A binder for this site on 4a-hydroxytetrahydrobiopterin dehydratase, from Pectobacteriaceae, faces a chemically mixed surface. Acidic and basic side chains lie beside nonpolar ones along the helices, with a loop at the edge. Covering nonpolar groups is generally favorable, but stripping water from a charge carries a cost that a suitable partner must repay.

Target sequence: MSDSKNPSPLTDNDIQDLLNEFSNCKMDYSNGVSKVIQKFKFSNYLDSLKFLLLIGNKIDSMQHHPKIICEWDHLTLEWWTHSSRTLTSIDALMVRETQTIFRSFLSNK

Starting nanobody (VHH): QVQLVESGGGLVQAEGSLRLSCLVSGDVTLLGLLGWYRQAPGKQREFVARIGSFDSTRYADSVRGRFTISKDNSKKTLYLQMGSLQPEDTAVYYCRLLYIYEYWGQGTQVTVSS

Computed backbone of the complex, before any changes:
């Protein structure tokens, strides 16, 4: 039973489960840190900005910020936990939260 | 405070069935990774099954085809339907939630007699 105030480091199985769950996610290693790269595609730029605002609300409420790259046809999020310089449970949660928001976003079009 | 409470364990004869429940309480949703693990005496805790946010599932080879994991988001409850139980399924069963933090329940004993 964890009573720590820090998110838990992800096990290899946790990472495997996450990547198997979402085909738009992949691992990347840069600057000595493992990251999850998550890409969302859009048919128009304004929809990508609207989606970005929706996930921005969640990111702010959770106080866990990814690197965000917005291009004309997709939005890329890079997740890792800066304080531990690794992937932790909150990175996996944010991937799942943003996927849920995206699923709802597409359904409401 | 997040709490996970397992229930539904007990003594059952071989080839019998049990349904385990894990009630999740506190300020969390079932968007985290939920799973069942088990630990027999003298052995390491082992993976049994997990269910993802969009209901994707994965099972240990030893239980595939006999156990079914499911969840009810409105009741914040994780389930494990166990069928065709054998003595080697005897263990303490734990539920796990990977959310902001890693959470574990206290476990529920399952004993399968021949």
């Amino acid at each position: 039973m964890s009573d720590s105030k820090n998110p838990s480091p992800l096990t290899d199985n946790d990472i495997q489960d996450l990547l198997n769950e979402f085909s738009n996610c992949k691992m990347d290693y840069s600057n000595g840190v493992s990251k999850v790269i998550q890409k969302f595609k859009f048919s128009n730029y304004l929809d990508s900005l609207k989606f970005l605002l929706l996930i921005g609300n969640k990111i702010d409420s959770m106080q866990h910020h990814p690197k965000i790259i917005c291009e004309w046809d997709h939005l890329t999020l890079e997740w890792w936990t800066h304080s531990s310089r690794t992937l932790t449970s909150i990175d996996a949660l944010m991937v799942r939260e943003t996927q849920t928001i995206f699923r709802s976003f597409l359904s409401n079009k | 405070q997040v709490q996970l409470v397992e229930s539904g364990g007990g003594l059952v004869q071989a080839e019998g069935s049990l349904r385990l429940s894990c009630l999740v309480s506190g300020d969390v949703t079932l968007l985290g990774l939920l799973g069942w693990y088990r630990q027999a005496p003298g052995k390491q805790r082992e993976f049994v099954a997990r269910i993802g946010s969009f209901d994707s599932t994965r099972y240990a080879d030893s239980v595939r085809g006999r156990f079914t994991i499911s969840k009810d988001n409105s009741k914040k409850t994780l389930y494990l339907q166990m069928g065709s139980l054998q003595p080697e399924d005897t263990a303490v069963y734990y539920c796990r939630l990977l959310y902001i933090y890693e959470y574990w329940g206290q476990g529920t004993q399952v004993t399968v007699s021949s």

All structures and binding effects described here are inferred by computation, not measured. Numbering is sequential along each chain and follows no antibody scheme.

At the start, the binder's CDR1 loop lies against target R96, E97 and T100. CDR2 spans target D17 to F22 and reaches R103, while CDR3 meets target D14, M62, S89, L93 and the loop from K5 to P7. Both chains have an R96. Each candidate is made from, and compared with, the best design so far, called the incumbent.

## Candidate 1: S56K

With S56K in CDR2, the candidate is expected to be a stronger binder. Serine only grazes target E21, whereas lysine lies against it and hydrogen-bonds to the backbone of target N20. Greater reach and a positive charge plausibly suit this acidic stretch. Binder S53 also shifts its packing from target R96 to F22. K56 is carried forward.

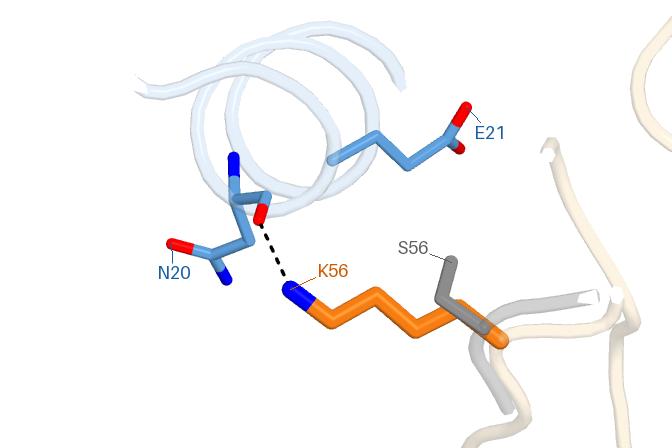
S56K near target N20 and E21, with the old side chain gray, the new one orange and target residues blue. Here and below, any dashes link polar atoms that lie close in one sampled model; the discussion ignores those that don't recur across predictions.

## Candidate 2: F54D and I100V

Combining F54D in CDR2 with I100V in CDR3 is expected to give a much weaker binder. Aspartate gives up the ring's contacts with target F22 and R103 and brings a negative charge close to target E21. Valine keeps the backbone hydrogen bond to target S89 but loses M62. Either change could be costly, and neither is kept.

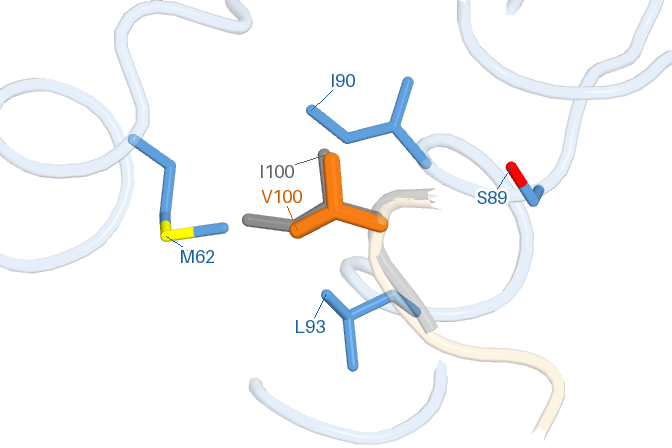
I100V with target M62, S89, I90 and L93.

## Candidate 3: R96M

The candidate carrying R96M in CDR3 is expected to be a far weaker binder. Binder R96 forms a salt bridge with target D14, which uncharged methionine cannot do. That loss is a likely cause, although the new complex cannot be modelled reliably. Arginine stays.

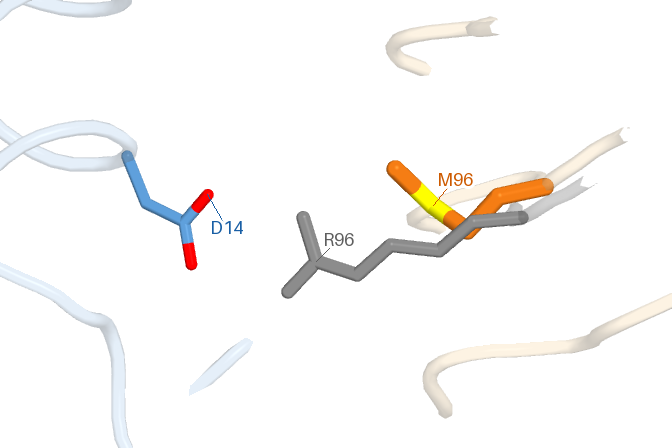
Binder R96M beside target D14.

## Candidate 4: F54L

A weaker binder is expected from F54L. Leucine still touches target F22 but trades R103 for E21, and binder S53 loses its contact with F22. A new contact between binder Q1 and target M1 does not make up the difference. Nonpolar character alone seems insufficient to replace the broad ring, so F54 remains.

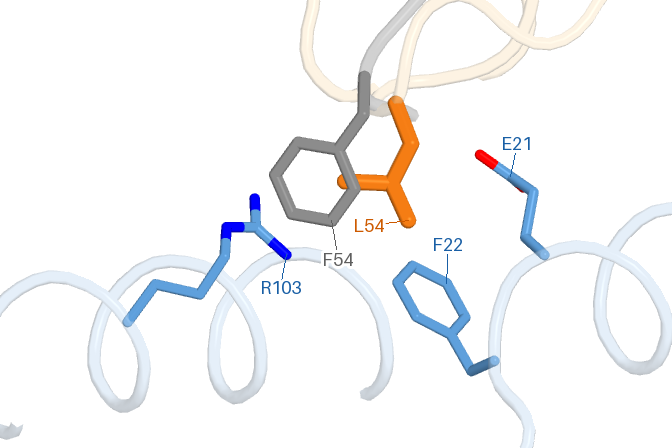
F54L among target E21, F22 and R103.

## Candidate 5: L31V

L31V, in CDR1, is expected to make a stronger binder. Leucine only skims target R96, E97 and T100, while valine settles against R96 and E97. The shorter, branched side chain may fit better against the carbon stems of these charged residues. This candidate becomes the incumbent.

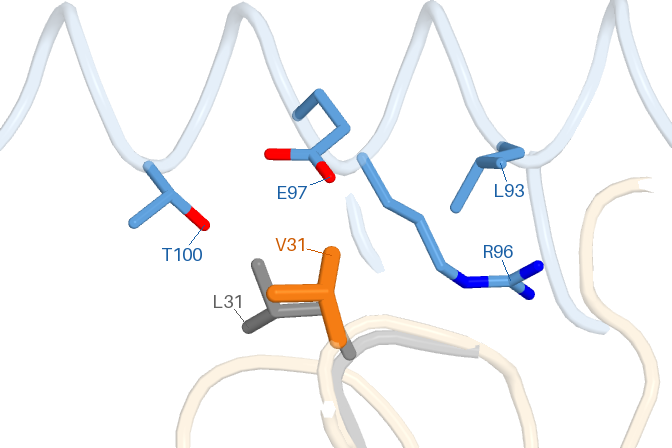
L31V with target L93, R96, E97 and T100.

## Candidate 6: Y99S

With Y99S in CDR3, the design is expected to be a weaker binder. Tyrosine rests on target L93, but serine makes only glancing contact with S89, I90 and L93. It is probably too small and polar to cover this nonpolar patch, and the change is dropped.

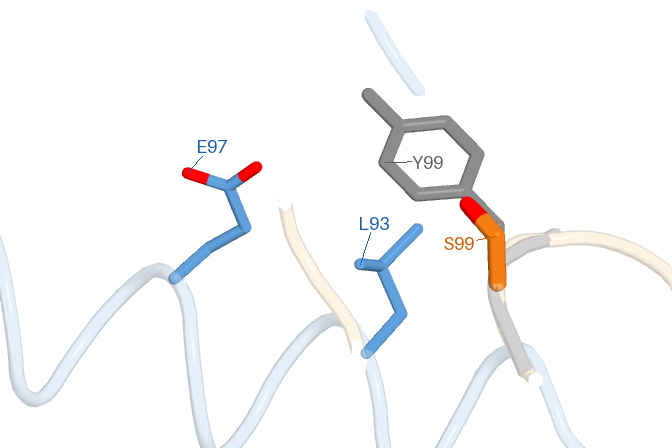
Y99S near target L93 and E97.

## Candidate 7: S53A and E102D

S53A in CDR2 and E102D in CDR3 together leave predicted binding about the same. Alanine loses serine's side-chain hydrogen bond to target E21 but preserves the backbone bond and the contact with F22. Either acid at binder position 102 hardly meets the target, and binder L98 gains contact with target L10. The incumbent stands.

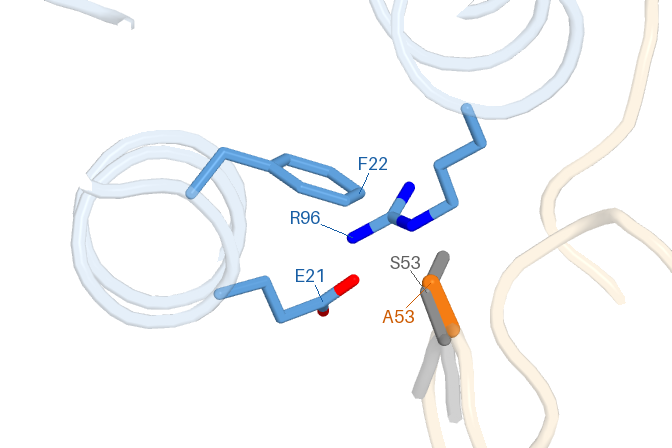
S53A with target E21, F22 and R96.

## Candidate 8: T29S and S53A

Pairing T29S in CDR1 with S53A is expected to give a binder of similar strength. Threonine and serine both merely brush target E97, and A53 again keeps the backbone bond to target E21 and the contact with F22. Both pairings suggest that the S53 hydroxyl adds little. Neither change is adopted here.

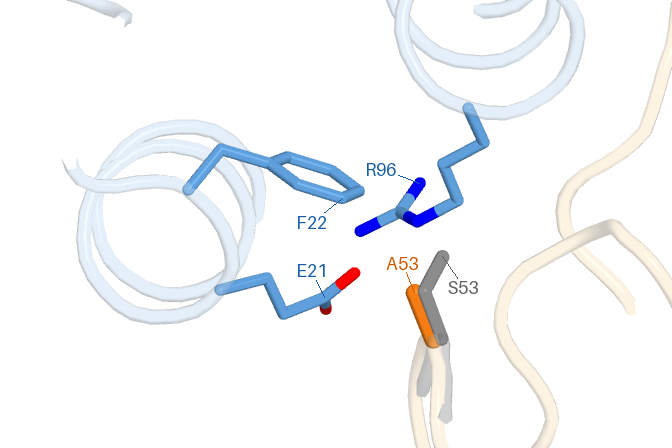
S53A beside target E21, F22 and R96.

## Candidate 9: R96N and L98R

A much weaker binder is expected when CDR3 takes both R96N and L98R. In the incumbent, binder R96 pairs with target D14, and L98 sits against D14 and S89. An arginine two positions along apparently cannot replace this arrangement, but there is no dependable model of the new complex to separate the effects. Both changes are discarded.

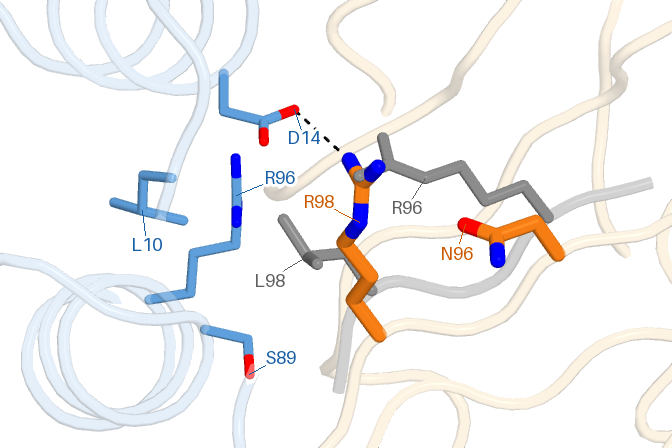
Binder L98R and R96N with target L10, D14, S89 and R96.

## Candidate 10: K56N

The K56N candidate is expected to be a weaker binder. In this incumbent, lysine hydrogen-bonds to the backbone of target E21, a residue that asparagine scarcely reaches. Binder S53 also loses its side-chain bond to E21 and its contact with F22. As with the original serine, a short neutral side chain seems less suitable, and K56 stays.

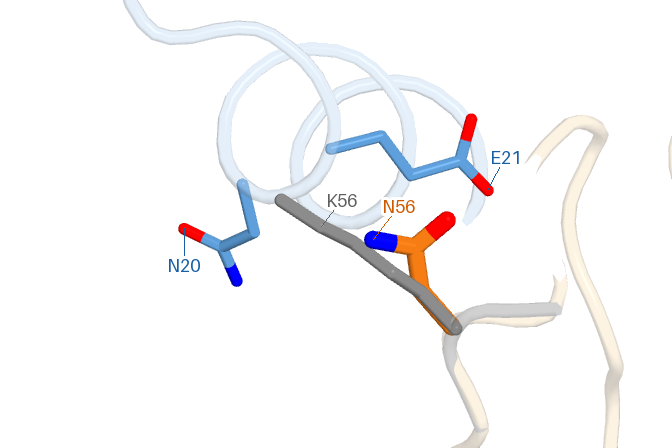
K56N near target N20 and E21.

## Candidate 11: R50N and S53A

Together, R50N and S53A in CDR2 are expected to make a stronger binder. Asparagine replaces salt bridges to target D14 and D17 with a hydrogen bond to D17. Position 53 exchanges its contacts with target E21 and F22 for packing against target R96, which binder L33 gives up. Binder F54 gains target Q99, and K56 lies against target N20 and E21 while losing its hydrogen bond.

These contacts do not clearly explain the gain. Binder R58 and R96 can already pair with the two aspartates, so another arginine may be surplus, but neither change is tested alone. Both are carried forward.

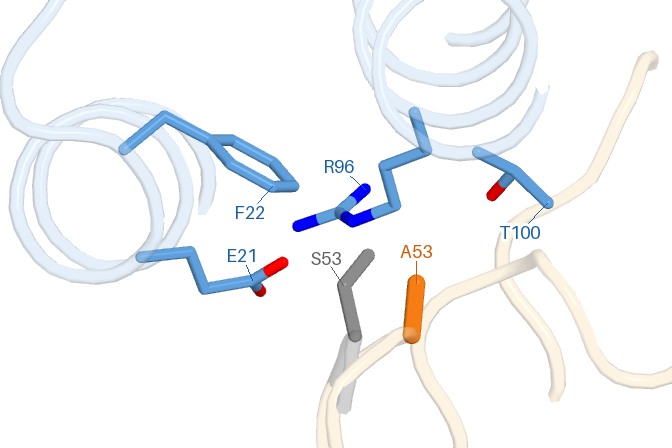
S53A with target E21, F22, R96 and T100.

## Candidate 12: Y101T

Y101T in CDR3 is expected to yield a far weaker binder. Tyrosine lies along target K5, N6 and P7. Threonine instead touches target S4 and hydrogen-bonds to S8 and the N6 backbone, while binder K56 and E102 also gain hydrogen bonds. Such bonds compete with water and probably cannot repay the lost ring packing. The incumbent is unchanged.

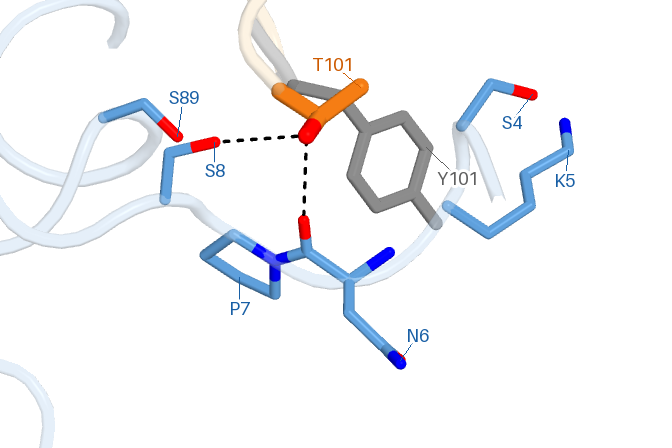
Y101T with target S4, K5, N6, P7, S8 and S89.

## Candidate 13: Y101N

With Y101N, the candidate is also expected to be a much weaker binder. Asparagine hydrogen-bonds to target S8 and to the backbones of D3 and S8, but abandons the packing from K5 to P7. Added polar contacts again seem a poor exchange for a broad ring against this loop. Y101 is retained.

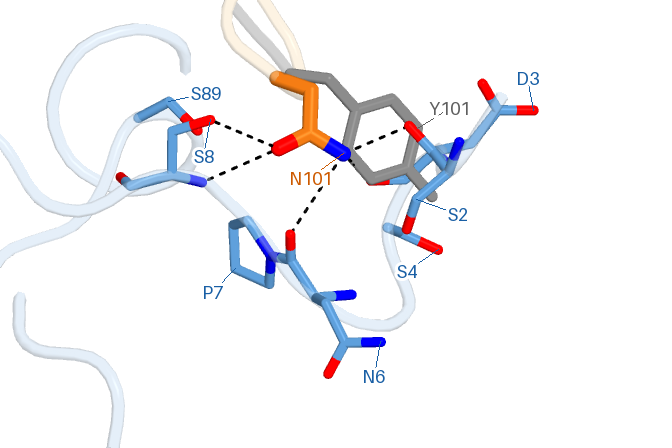
Y101N near target D3, S4, N6, P7 and S8.

## Candidate 14: L33K

L33K in CDR1 is expected to leave binding essentially unchanged. Leucine has only marginal contacts, whereas lysine presses against target D17, E21 and R96 and forms a salt bridge with E21. It also brings its positive charge near target R96, which loses contact with binder A53. Gains and costs may cancel, and L33 stays.

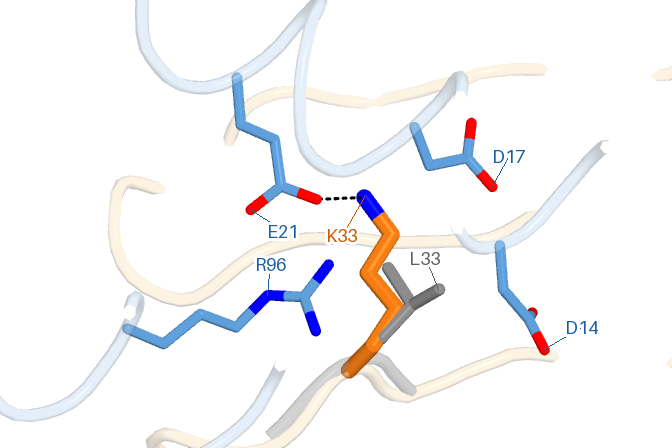
L33K among target D14, D17, E21 and R96.

## Candidate 15: R96S

The design with R96S is expected to be a weaker binder. The salt bridge to target D14 disappears, and serine finds no lasting contact in its place. Along with the methionine result, this suggests that the binder needs a positive charge that can reach D14. The change is not kept.

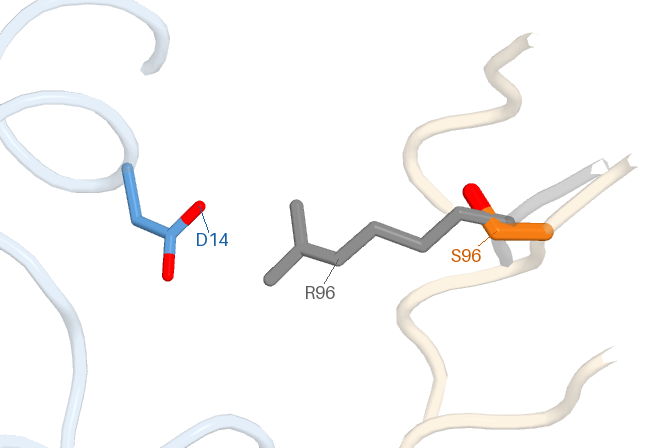
Binder R96S beside target D14.

## Candidate 16: L98F

A far weaker binder is expected from L98F in CDR3. Leucine fits against target D14 and S89, and a larger, rigid ring may crowd that space. This explanation is tentative because the candidate cannot be placed on the target with confidence. L98 remains.

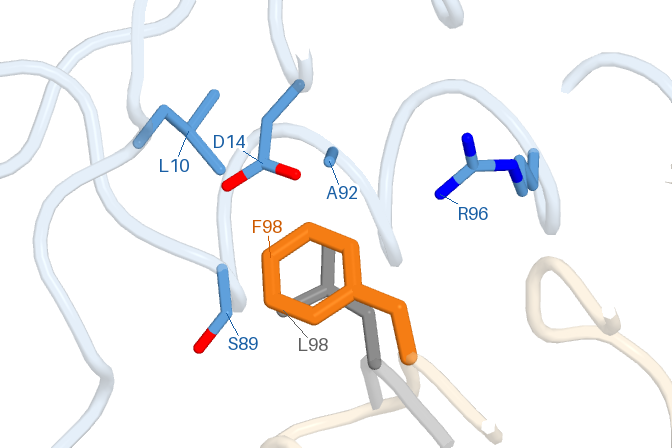
L98F with target L10, D14, S89, A92 and R96.

## Candidate 17: F54V and Y101R

F54V with Y101R is expected to give a weaker binder. Valine keeps target F22 and R103 and adds packing and a backbone hydrogen bond with E21, but loses Q99 and T100. Arginine leaves target K5, N6 and P7 for a salt bridge with D3. Losing either ring could outweigh the new contacts, and the incumbent holds.

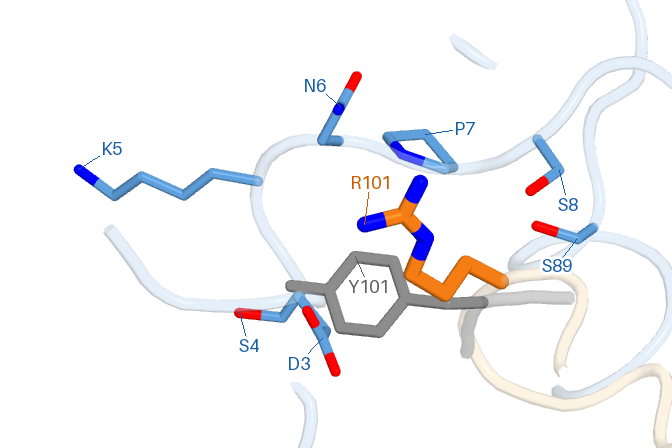
Y101R with target D3, S4, K5, N6, P7 and S8.

## Candidate 18: L98F and Y99N

Carrying L98F and Y99N, the candidate is expected to be a much weaker binder. The changes replace side chains that cover target D14, S89 and L93, and no trustworthy bound arrangement emerges. Since L98F alone is already very unfavorable, little can be learned about Y99N. Neither is adopted.

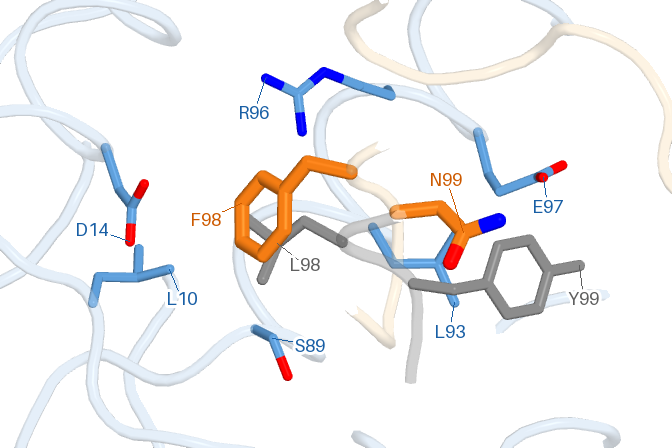
L98F and Y99N with target L10, D14, S89, L93, R96 and E97.

## Candidate 19: Y99R

Y99R is expected to produce a far weaker binder. Tyrosine's packing against target L93 gives way to faint contacts with S89, L93 and E97, without a salt bridge. Binder Y101 also loses target P7, although CDR2 gains some contacts. Like serine, arginine appears unable to cover L93 as the ring does, so Y99 stays.

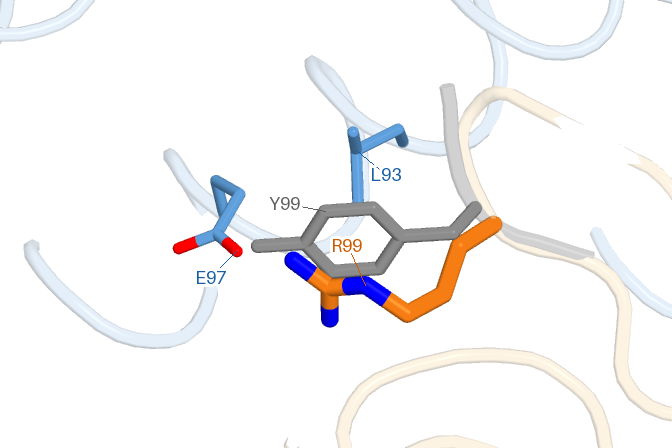
Y99R near target L93 and E97.

## What this target wants from a binder

The best design is candidate 11, which carries L31V, R50N, S53A and S56K. It is expected to be a much stronger binder than the starting nanobody, and its interface is predicted with confidence.

Final sequence: QVQLVESGGGLVQAEGSLRLSCLVSGDVTLVGLLGWYRQAPGKQREFVANIGAFDKTRYADSVRGRFTISKDNSKKTLYLQMGSLQPEDTAVYYCRLLYIYEYWGQGTQVTVSS

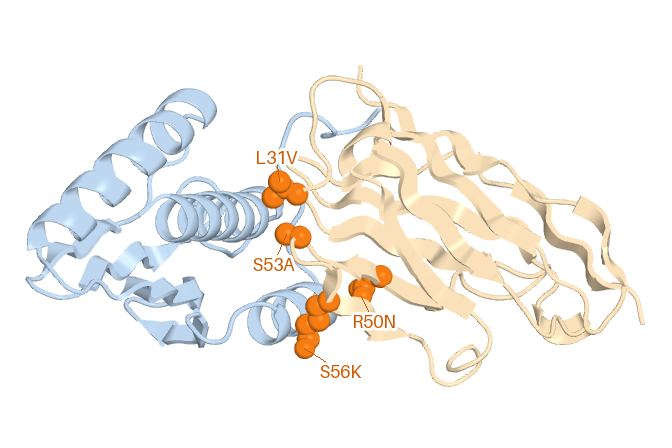
The whole final complex, with the target pale blue, the binder pale orange and the side chains that differ from the start as orange spheres.

The predictions favor keeping the core of binder CDR3: arginine at 96 to pair with target D14, leucine at 98 against D14 and S89, and tyrosines at 99 and 101 to cover L93 and the loop from K5 to P7. Binder I100 meets target M62 and L93 and bonds to S89 through its backbone, though its contribution is never isolated.

Elsewhere in the binder, they favor an aromatic ring at 54 against target F22 and R103, a long lysine at 56 beside N20 and E21, and a compact valine at 31 against target R96 and E97. Binder N50 and A53 are favored as a pair, with N50 and R58 both engaging target D17.

The predictions argue against removing the charge at binder 96, placing a bulky ring at 98, or trading the interface rings for smaller or charged side chains, even when the trade brings new hydrogen bonds or a salt bridge.